The target was a SnoaL-like domain-containing protein from Pseudomonadota: MQAADPLAVVQRFFRRAGTAQDVSEIAELVSEDVDWFVAGDLETVPWIGRKAGRAGAAQFYAQIREQLISERFEITTFVAQGERVLALGELASRVRRTGKLIESEFAFDFVVKNGLITRFRLFEDSFAVAAACA

The starting design was an 85-residue minibinder: GYTLPVFIYIFQMLTSFLLELLKKIDLEVVEEEIKEFIKLAEEAAEVMEKMEEGGDEGKEEYEKQLFNIASKMDKVLDRIEEKAQ

The predicted pose of the binder on its target:
């Protein structure tokens, strides 16, 4: 069994995150036992927290697409070492319900095994995110 | 939803990925995919021009068209990537 290049898998993940008609297509790149977590104010921010399996990964992007308007998104740096890939960048997203703007730098932290993402972390300014949802 | 600047970023990202893939494969092998990608890029440019001219009227329909075009372009890239392996 040949393992797919972890950087290529993560780049494909971001392509699908941005372009897939059905969020299940994004989730196909994630393992069912994925360790998926985004920290922050879980009572205030609807899309973060722990997600289970492919269905959870799909739910995360479904919530993002429904609840936010993306005004800026840019990955400025990829760093890959072995199975681990970091994607660093900046975003600005407007929360539809409140009209408030989230502006944040970010780091996505992935582990890729056997062509599938097995660990997902999004690090961002959780204070800014929660404030925009309040 | 996406704003026009985010769509521009997406199309630039897809184009950059195409260029990287073409370094790894004989262009004759993927000639039809390249033509398809270019046609889709031209369609996206046309929709973006109409979107700017129309202001808010029809905005949701143009955004849906842009999203659909980007999705098709990504699938063209998948086919090229499969052939490059």

The site had two parts. One was a helical stretch of the target bearing Gln11, Arg12, Arg15 and Arg16, which led through Gly18, Thr19, Ala20 and Gln21 to Glu25. The other was a strand running from Leu68 to Ile75, with Arg65 nearby. The binder's N-terminal loop and the start of its first helix lay along the strand. The rest of that helix and the third helix met the arginine-rich stretch and the residues beyond it.

All structures and effects on binding described here came from computer models and their scoring, and none was measured.

## Trial 1

I10H/K75S/E81Q was predicted to be strongly deleterious. The variant could not be placed reliably on the target, so its contacts were unknown. In the starting design, binder Ile10 had grazed target Gly18 and Thr19, while Lys75 had paired with target Glu25, and Glu81 with target Arg12 and Arg15. Removing both charges from the third helix may have weakened its attachment, although the histidine could also have been responsible.

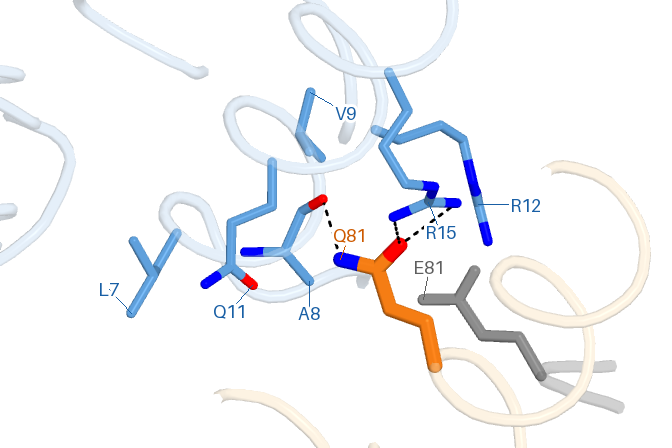
E81Q near target Arg12 and Arg15, with the old side chain in gray, the new one in orange and target residues in blue. Here and below, any dashes link polar atoms that lie close in one sampled model; the description keeps to bonds found in a majority of the models.

## Trial 2

With Y9I/D74Y/D78E, predicted affinity fell. Binder Tyr9 had rested against target Phe73 and Glu74 and hydrogen-bonded to the backbone of Ile75, whereas isoleucine only brushed Phe73. On the third helix, Tyr74 gained a hydrogen bond to target Arg16 but gave up the salt bridge to Arg15. Glu78 kept only Arg16 as a partner and approached the like-charged target Glu25. Binder Glu81 also parted from Arg15, leaving that arginine without its acidic partners, a plausible cost.

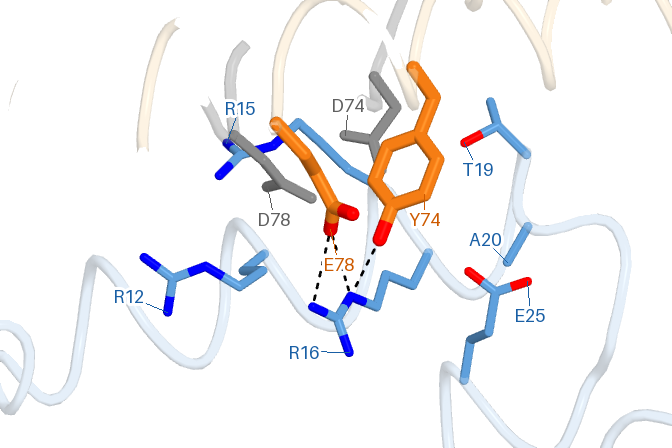
D74Y and D78E with target Arg15, Arg16, Thr19 and Glu25.

## Trial 3

V6T/F17Y was superior by the score and became the working design. Each mutation added a hydroxyl to a side chain of the first helix while largely preserving its shape. Valine had simply leaned on the target strand, but Thr6 hydrogen-bonded to the side chain of target Ser70 and the backbone of Ser70 and Arg72. Tyr17 retained the ring's contact with target Gln11 and Arg15 and added a hydrogen bond to the latter. These gains apparently outweighed some hydrogen bonds lost by binder Gly1 and Thr3, though neither mutation was tested alone.

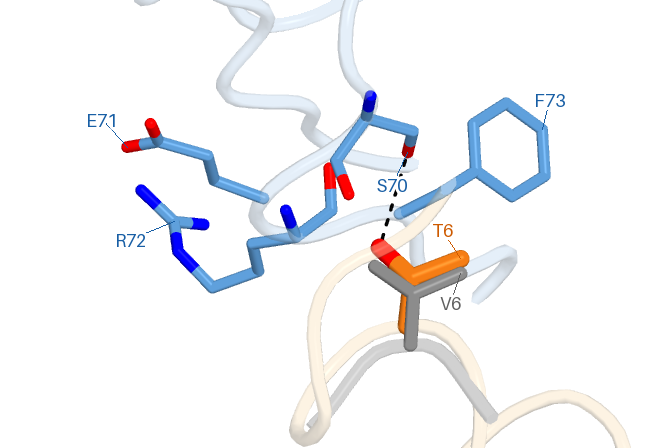
V6T beside target Ser70, Glu71, Arg72 and Phe73.

## Trial 4

Y9L/S71N made the modelled interaction much weaker. Binder Leu9 touched only Glu74 of the target strand, having neither the reach of tyrosine nor a hydroxyl for the Ile75 backbone. Binder Asn71 preserved the serine's contacts with target Thr19 and Gln21, so the visible damage pointed more toward position 9. Hydrogen bonds from binder Tyr17 and Asp74 to target Arg15 also disappeared.

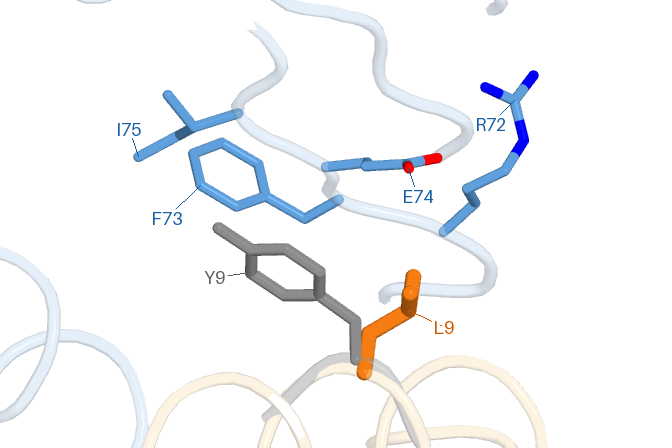
Y9L against target Arg72, Phe73, Glu74 and Ile75.

## Trial 5

G1D/F67L/D74L was computed to be highly unfavorable. The binder shifted on the target, and Asp1 lost the backbone pairing that glycine had made with target Ser70. Binder Phe67 had covered target Thr19, Ala20 and Gln21, but leucine ended up just touching Val79. Binder Leu74, unable to form a salt bridge with target Arg15, lay against Arg84 and Leu86. The new contacts probably reflected a displaced binder that had lost several footholds at once.

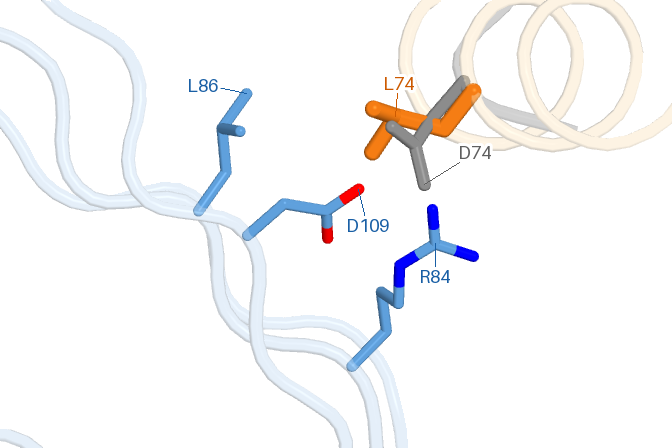
D74L near target Arg84, Leu86 and Asp109, with the old binder superimposed on the new pose.

## Trial 6

G1S/Y17H/D74N was predicted to be neutral, and the working design stood. Binder Ser1 kept the backbone pairing with target Ser70 and added a hydrogen bond to Arg96. His17 still hydrogen-bonded to target Arg15, though it no longer touched Gln11. Binder Asn74 replaced the salt bridge to Arg15 with a hydrogen bond, suggesting that a neutral acceptor of similar size could stand in for aspartate.

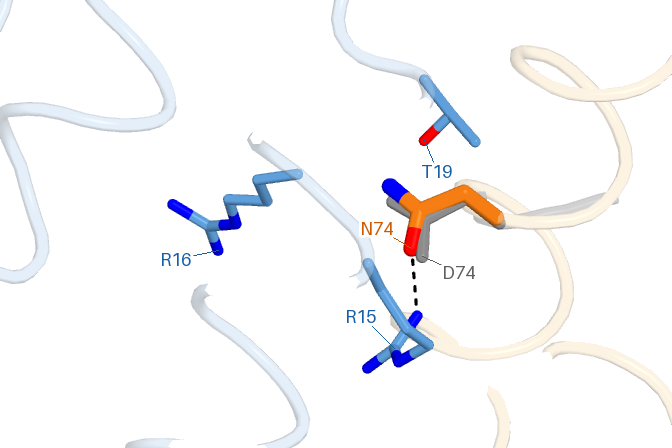
D74N beside target Arg15, Arg16 and Thr19.

## Trial 7

Predicted affinity fell steeply with Y2D/S71D/E81L. Binder Tyr2 had contacted target Gly18 and Ser70, bridging the two parts of the site; aspartate scarcely reached target Glu71, and the neighboring backbone pairing with Ser70 came apart. Binder Asp71 lost the hydrogen bond to the backbone of target Thr19 and brought negative charge close to Glu25. Leu81 could not replace the salt bridges to target Arg12 and Arg15. Any of these changes might have contributed.

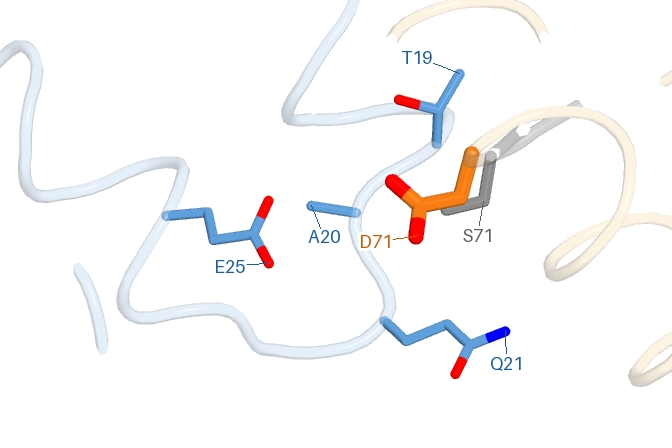
S71D among target Thr19, Ala20, Gln21 and Glu25.

## Trial 8

L21F/E81Q left the modelled interaction about as strong as before and was not retained. Binder Leu21 had made no lasting contact, and phenylalanine only skimmed target Arg15. Gln81 exchanged its salt bridges for hydrogen bonds to the same target residues, Arg12 and Arg15, while binder Tyr17 and Asp74 each lost a hydrogen bond to Arg15. The charge at position 81 thus seemed dispensable here, which made I10H or K75S likelier causes of the result in trial 1.

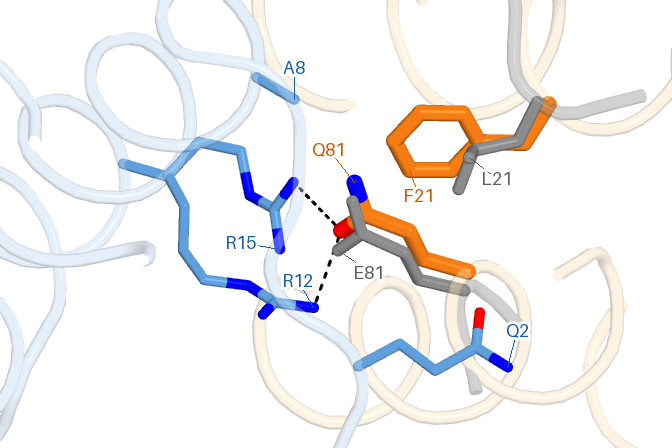
E81Q and L21F with target Arg12 and Arg15.

## Trial 9

G1S/T3S/T6A was inferior by the score. Binder Ser1 and Ser3 remained paired with the backbone of target Ser70, and Ser1 also reached Arg65 and Arg96. Ala6 gained a backbone hydrogen bond to target Glu71 but lacked the hydroxyl with which threonine had engaged Ser70 and Arg72. Binder Tyr9 also lost its hydrogen bond to target Ile75. Since G1S had been tolerated in trial 6, the missing hydroxyl was a reasonable suspect.

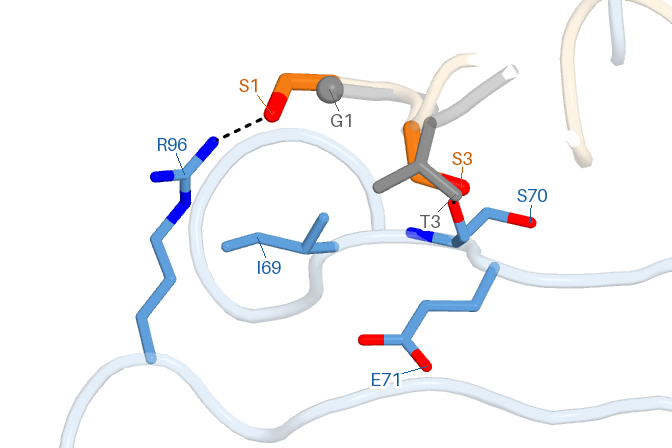
G1S and T3S near target Ile69, Ser70, Glu71 and Arg96.

## Trial 10

M13Q/K75Y/D78Y was predicted to be severely deleterious. Binder Met13 had lain against target Arg15, Lys75 had paired with target Glu25, and Asp78 had formed salt bridges with Arg15 and Arg16. None of the replacements kept a stable contact. Bulky, uncharged rings were evidently poor substitutes for these ion pairs, although the loss of methionine's nonpolar surface may also have mattered.

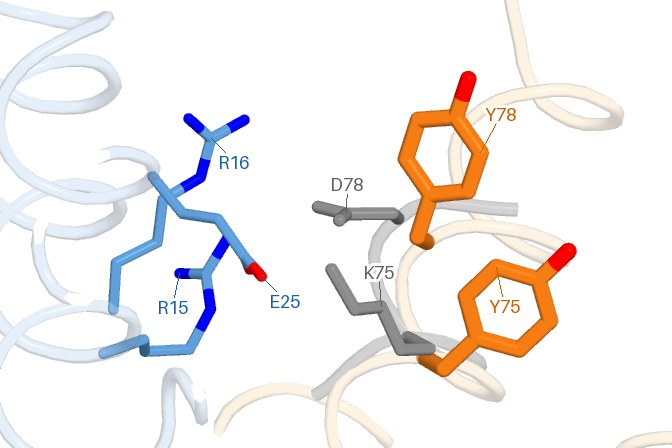
D78Y and K75Y with target Arg15, Arg16 and Glu25.

## Trial 11

Predicted affinity rose with Y17H/D74N/D78E, and all three mutations entered the working design. Binder His17 kept the tyrosine's contact with target Gln11 and its hydrogen bond to Arg15, while Asn74 hydrogen-bonded to Arg15 in place of a salt bridge. Glu78 paired with target Arg16 alone, where aspartate had engaged both arginines.

The comparison with trial 6, which shared Y17H/D74N, suggested that the longer acid helped in this setting, though that variant also carried G1S. D78E had appeared in the unfavorable trial 2 as well, but with different companions and close to target Glu25. The contacts did not clearly explain the gain.

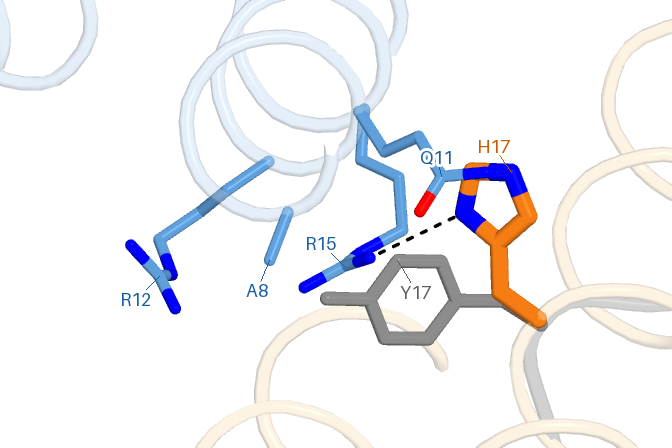
Y17H beside target Gln11, Arg12 and Arg15.

## Trial 12

T6E/Y9A/N68H was computed to be unfavorable. Binder Glu6 spread along the target strand and hydrogen-bonded to the Phe73 backbone, but lost the threonine's bonds to Ser70 and Arg72. Ala9 was too short to maintain any contact. On the third helix, His68 preserved the hydrogen bond to target Gln21, while binder Lys75 separated from target Glu25. The altered hold on the strand probably accounted for much of the decline.

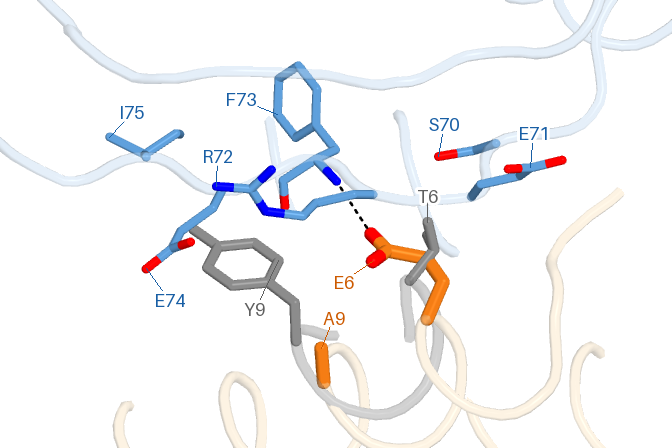
T6E and Y9A along the target strand from Ser70 to Ile75.

## Trial 13

The modelled interaction became far weaker with P5A/E78Q. No dependable binding arrangement emerged. Binder Pro5 had only grazed target Glu71, whereas Glu78 had formed a salt bridge with Arg16, so the lost charge was the more obvious explanation. However, proline restricts the backbone, and replacing it near the start of the first helix could have disturbed the adjoining loop.

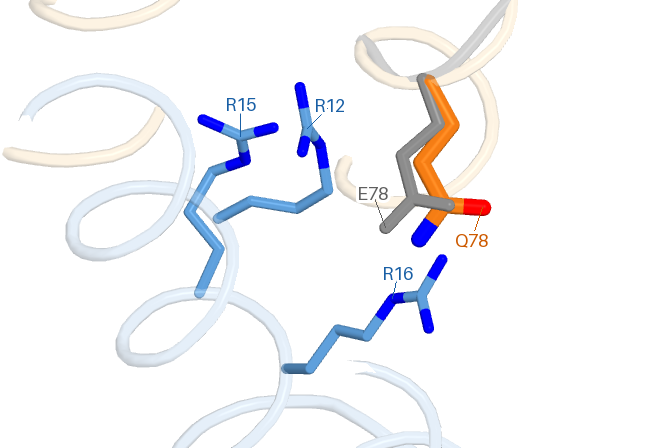
E78Q near target Arg12, Arg15 and Arg16, with the variant superimposed on the earlier design's pose.

## Trial 14

T3S/F67Y was neither superior nor inferior by the score, and was set aside. Binder Ser3 kept the backbone pairing with target Ser70 but lost a hydrogen bond to Glu71. Tyr67 stayed over target Thr19 and Ala20, traded Gln21 for Gly18, and added hydrogen bonds to the Ala20 backbone and Arg65. Such bonds need not bring a net gain, since polar groups must shed water to form them.

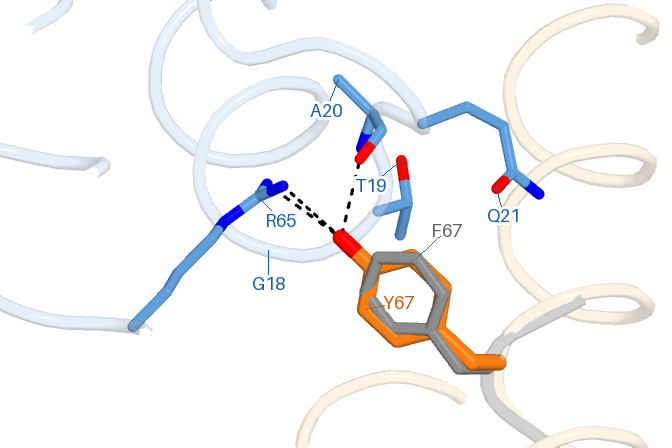
F67Y with target Gly18, Thr19, Ala20, Gln21 and Arg65.

## Trial 15

Y9M/S71A lowered predicted affinity. Binder Met9 lay along target Arg72, Phe73 and Glu74 but could not reproduce the tyrosine's hydrogen bond to Ile75. Binder Ala71 still touched target Gln21 but no longer bonded to the Thr19 backbone. Both mutations removed a hydroxyl that had engaged the target's main chain, and nonpolar contact apparently did not compensate.

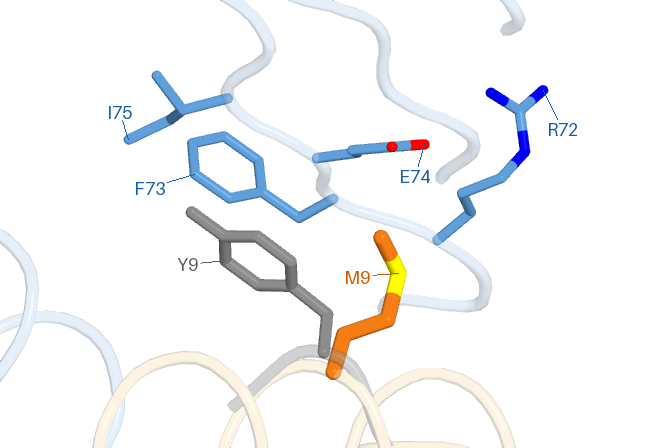
Y9M against target Arg72, Phe73, Glu74 and Ile75.

## Trial 16

G1H/T3H had no appreciable effect on predicted affinity and was not carried forward. Both binder histidines maintained the backbone pairing with target Ser70. His3 lost the threonine's hydrogen bond to target Glu71 but gained contact with Ile69. The tolerance of much larger side chains suggested that these loop positions acted mainly through their backbone.

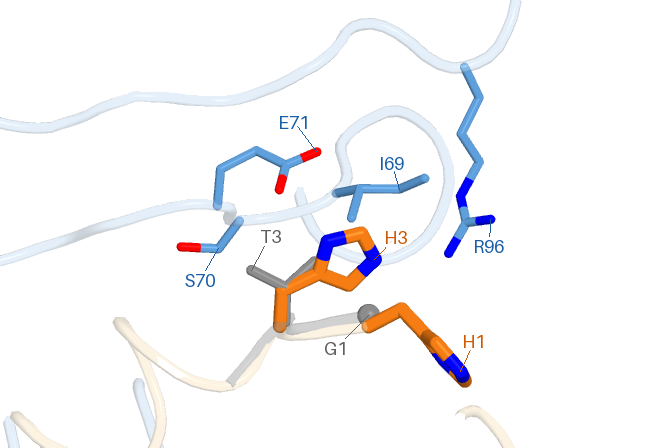
T3H and G1H near target Ile69, Ser70, Glu71 and Arg96.

## Trial 17

H17L/L77H was computed to be neutral, leaving the working design unchanged. Binder Leu17 still lay against target Gln11 and Arg15 but could not form a hydrogen bond. His77, on the third helix, kept the leucine's contact with Arg15 and added such a bond. The polar interaction had in effect moved between helices, so a loss and a gain may have cancelled.

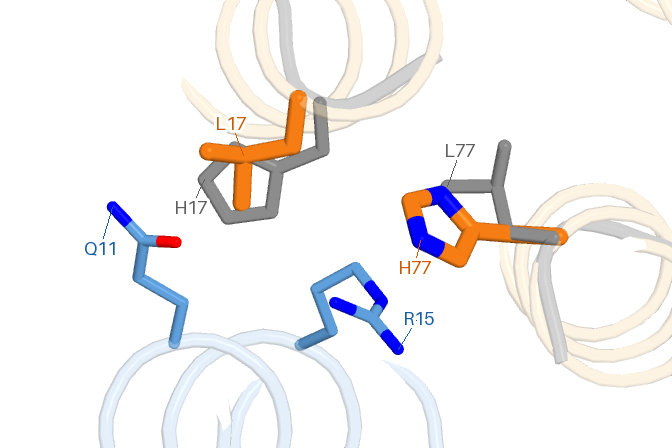
H17L and L77H with target Gln11 and Arg15.

## Trial 18

With E20D/F67Y, predicted affinity held level, and neither mutation was kept. Binder Glu20 had only brushed target Gln11, and the shorter aspartate fell out of contact. Tyr67 again hydrogen-bonded to target Arg65 and the Ala20 backbone. Together with trial 14, this suggested that the added hydroxyl was accommodated but offered little.

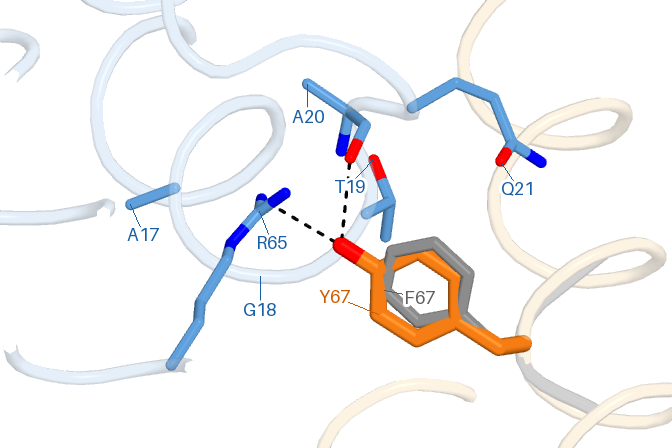
F67Y beside target Gly18, Thr19, Ala20, Gln21 and Arg65.

## Trial 19

L14H/F67W was predicted to be deleterious. Binder His14 kept the leucine's contact with target Arg15 and extended to Thr19. Trp67 met target Gly18, Thr19 and Arg65 but left Ala20 and Gln21, and the hydrogen bond to Gln21 passed from binder Asn68 to Ser71. The larger ring may have fitted less well, or burying a polar histidine may have been costly; the contacts did not settle which.

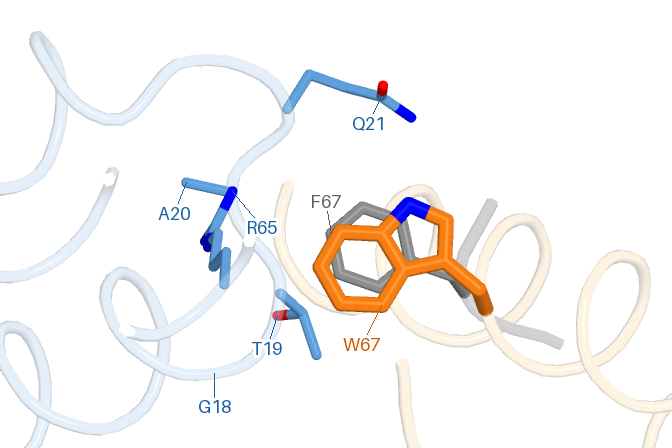
F67W among target Gly18, Thr19, Ala20, Gln21 and Arg65.

## The resulting design

The best design was that of trial 11, which carried V6T/F17H/D74N/D78E relative to the start, was superior to it by the score and had a confidently modelled interface: GYTLPTFIYIFQMLTSHLLELLKKIDLEVVEEEIKEFIKLAEEAAEVMEKMEEGGDEGKEEYEKQLFNIASKMNKVLERIEEKAQ

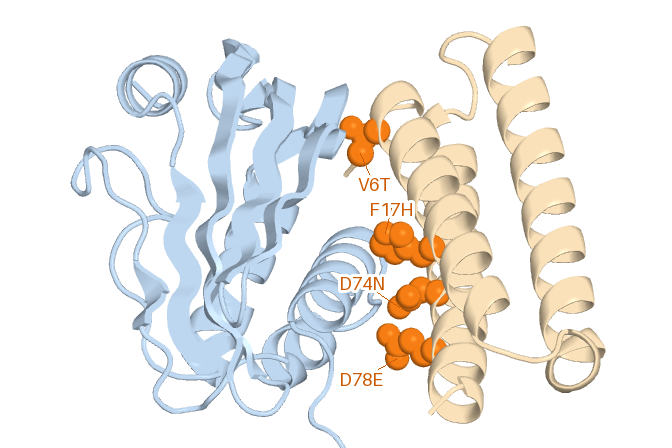
The final complex, with the target in pale blue, the binder in pale orange and the side chains that differ from the start as orange spheres.

Because mutations always came in groups, preferences at single positions remained inferences. Along the target strand, the predictions favored hydrogen bonds to the main chain: backbone pairing from binder positions 1 and 3, threonine at 6 and tyrosine at 9. Every variant that replaced Thr6 or Tyr9 scored worse. Around target Gly18 to Gln21, they favored keeping binder Tyr2, a phenylalanine or tyrosine at 67 and a small serine at 71.

At target Arg15, the predictions favored nonpolar contact, as from binder Met13 and Leu14, combined with hydrogen-bonding partners such as His17 and Asn74. Binder position 81 accepted glutamate or glutamine. Charge appeared more important at binder position 78, preferably glutamate facing target Arg16, and at Lys75, facing target Glu25. The changes to avoid, by these predictions, were removing either charge, placing leucine or tyrosine at binder position 74, and introducing an acid close to target Glu25.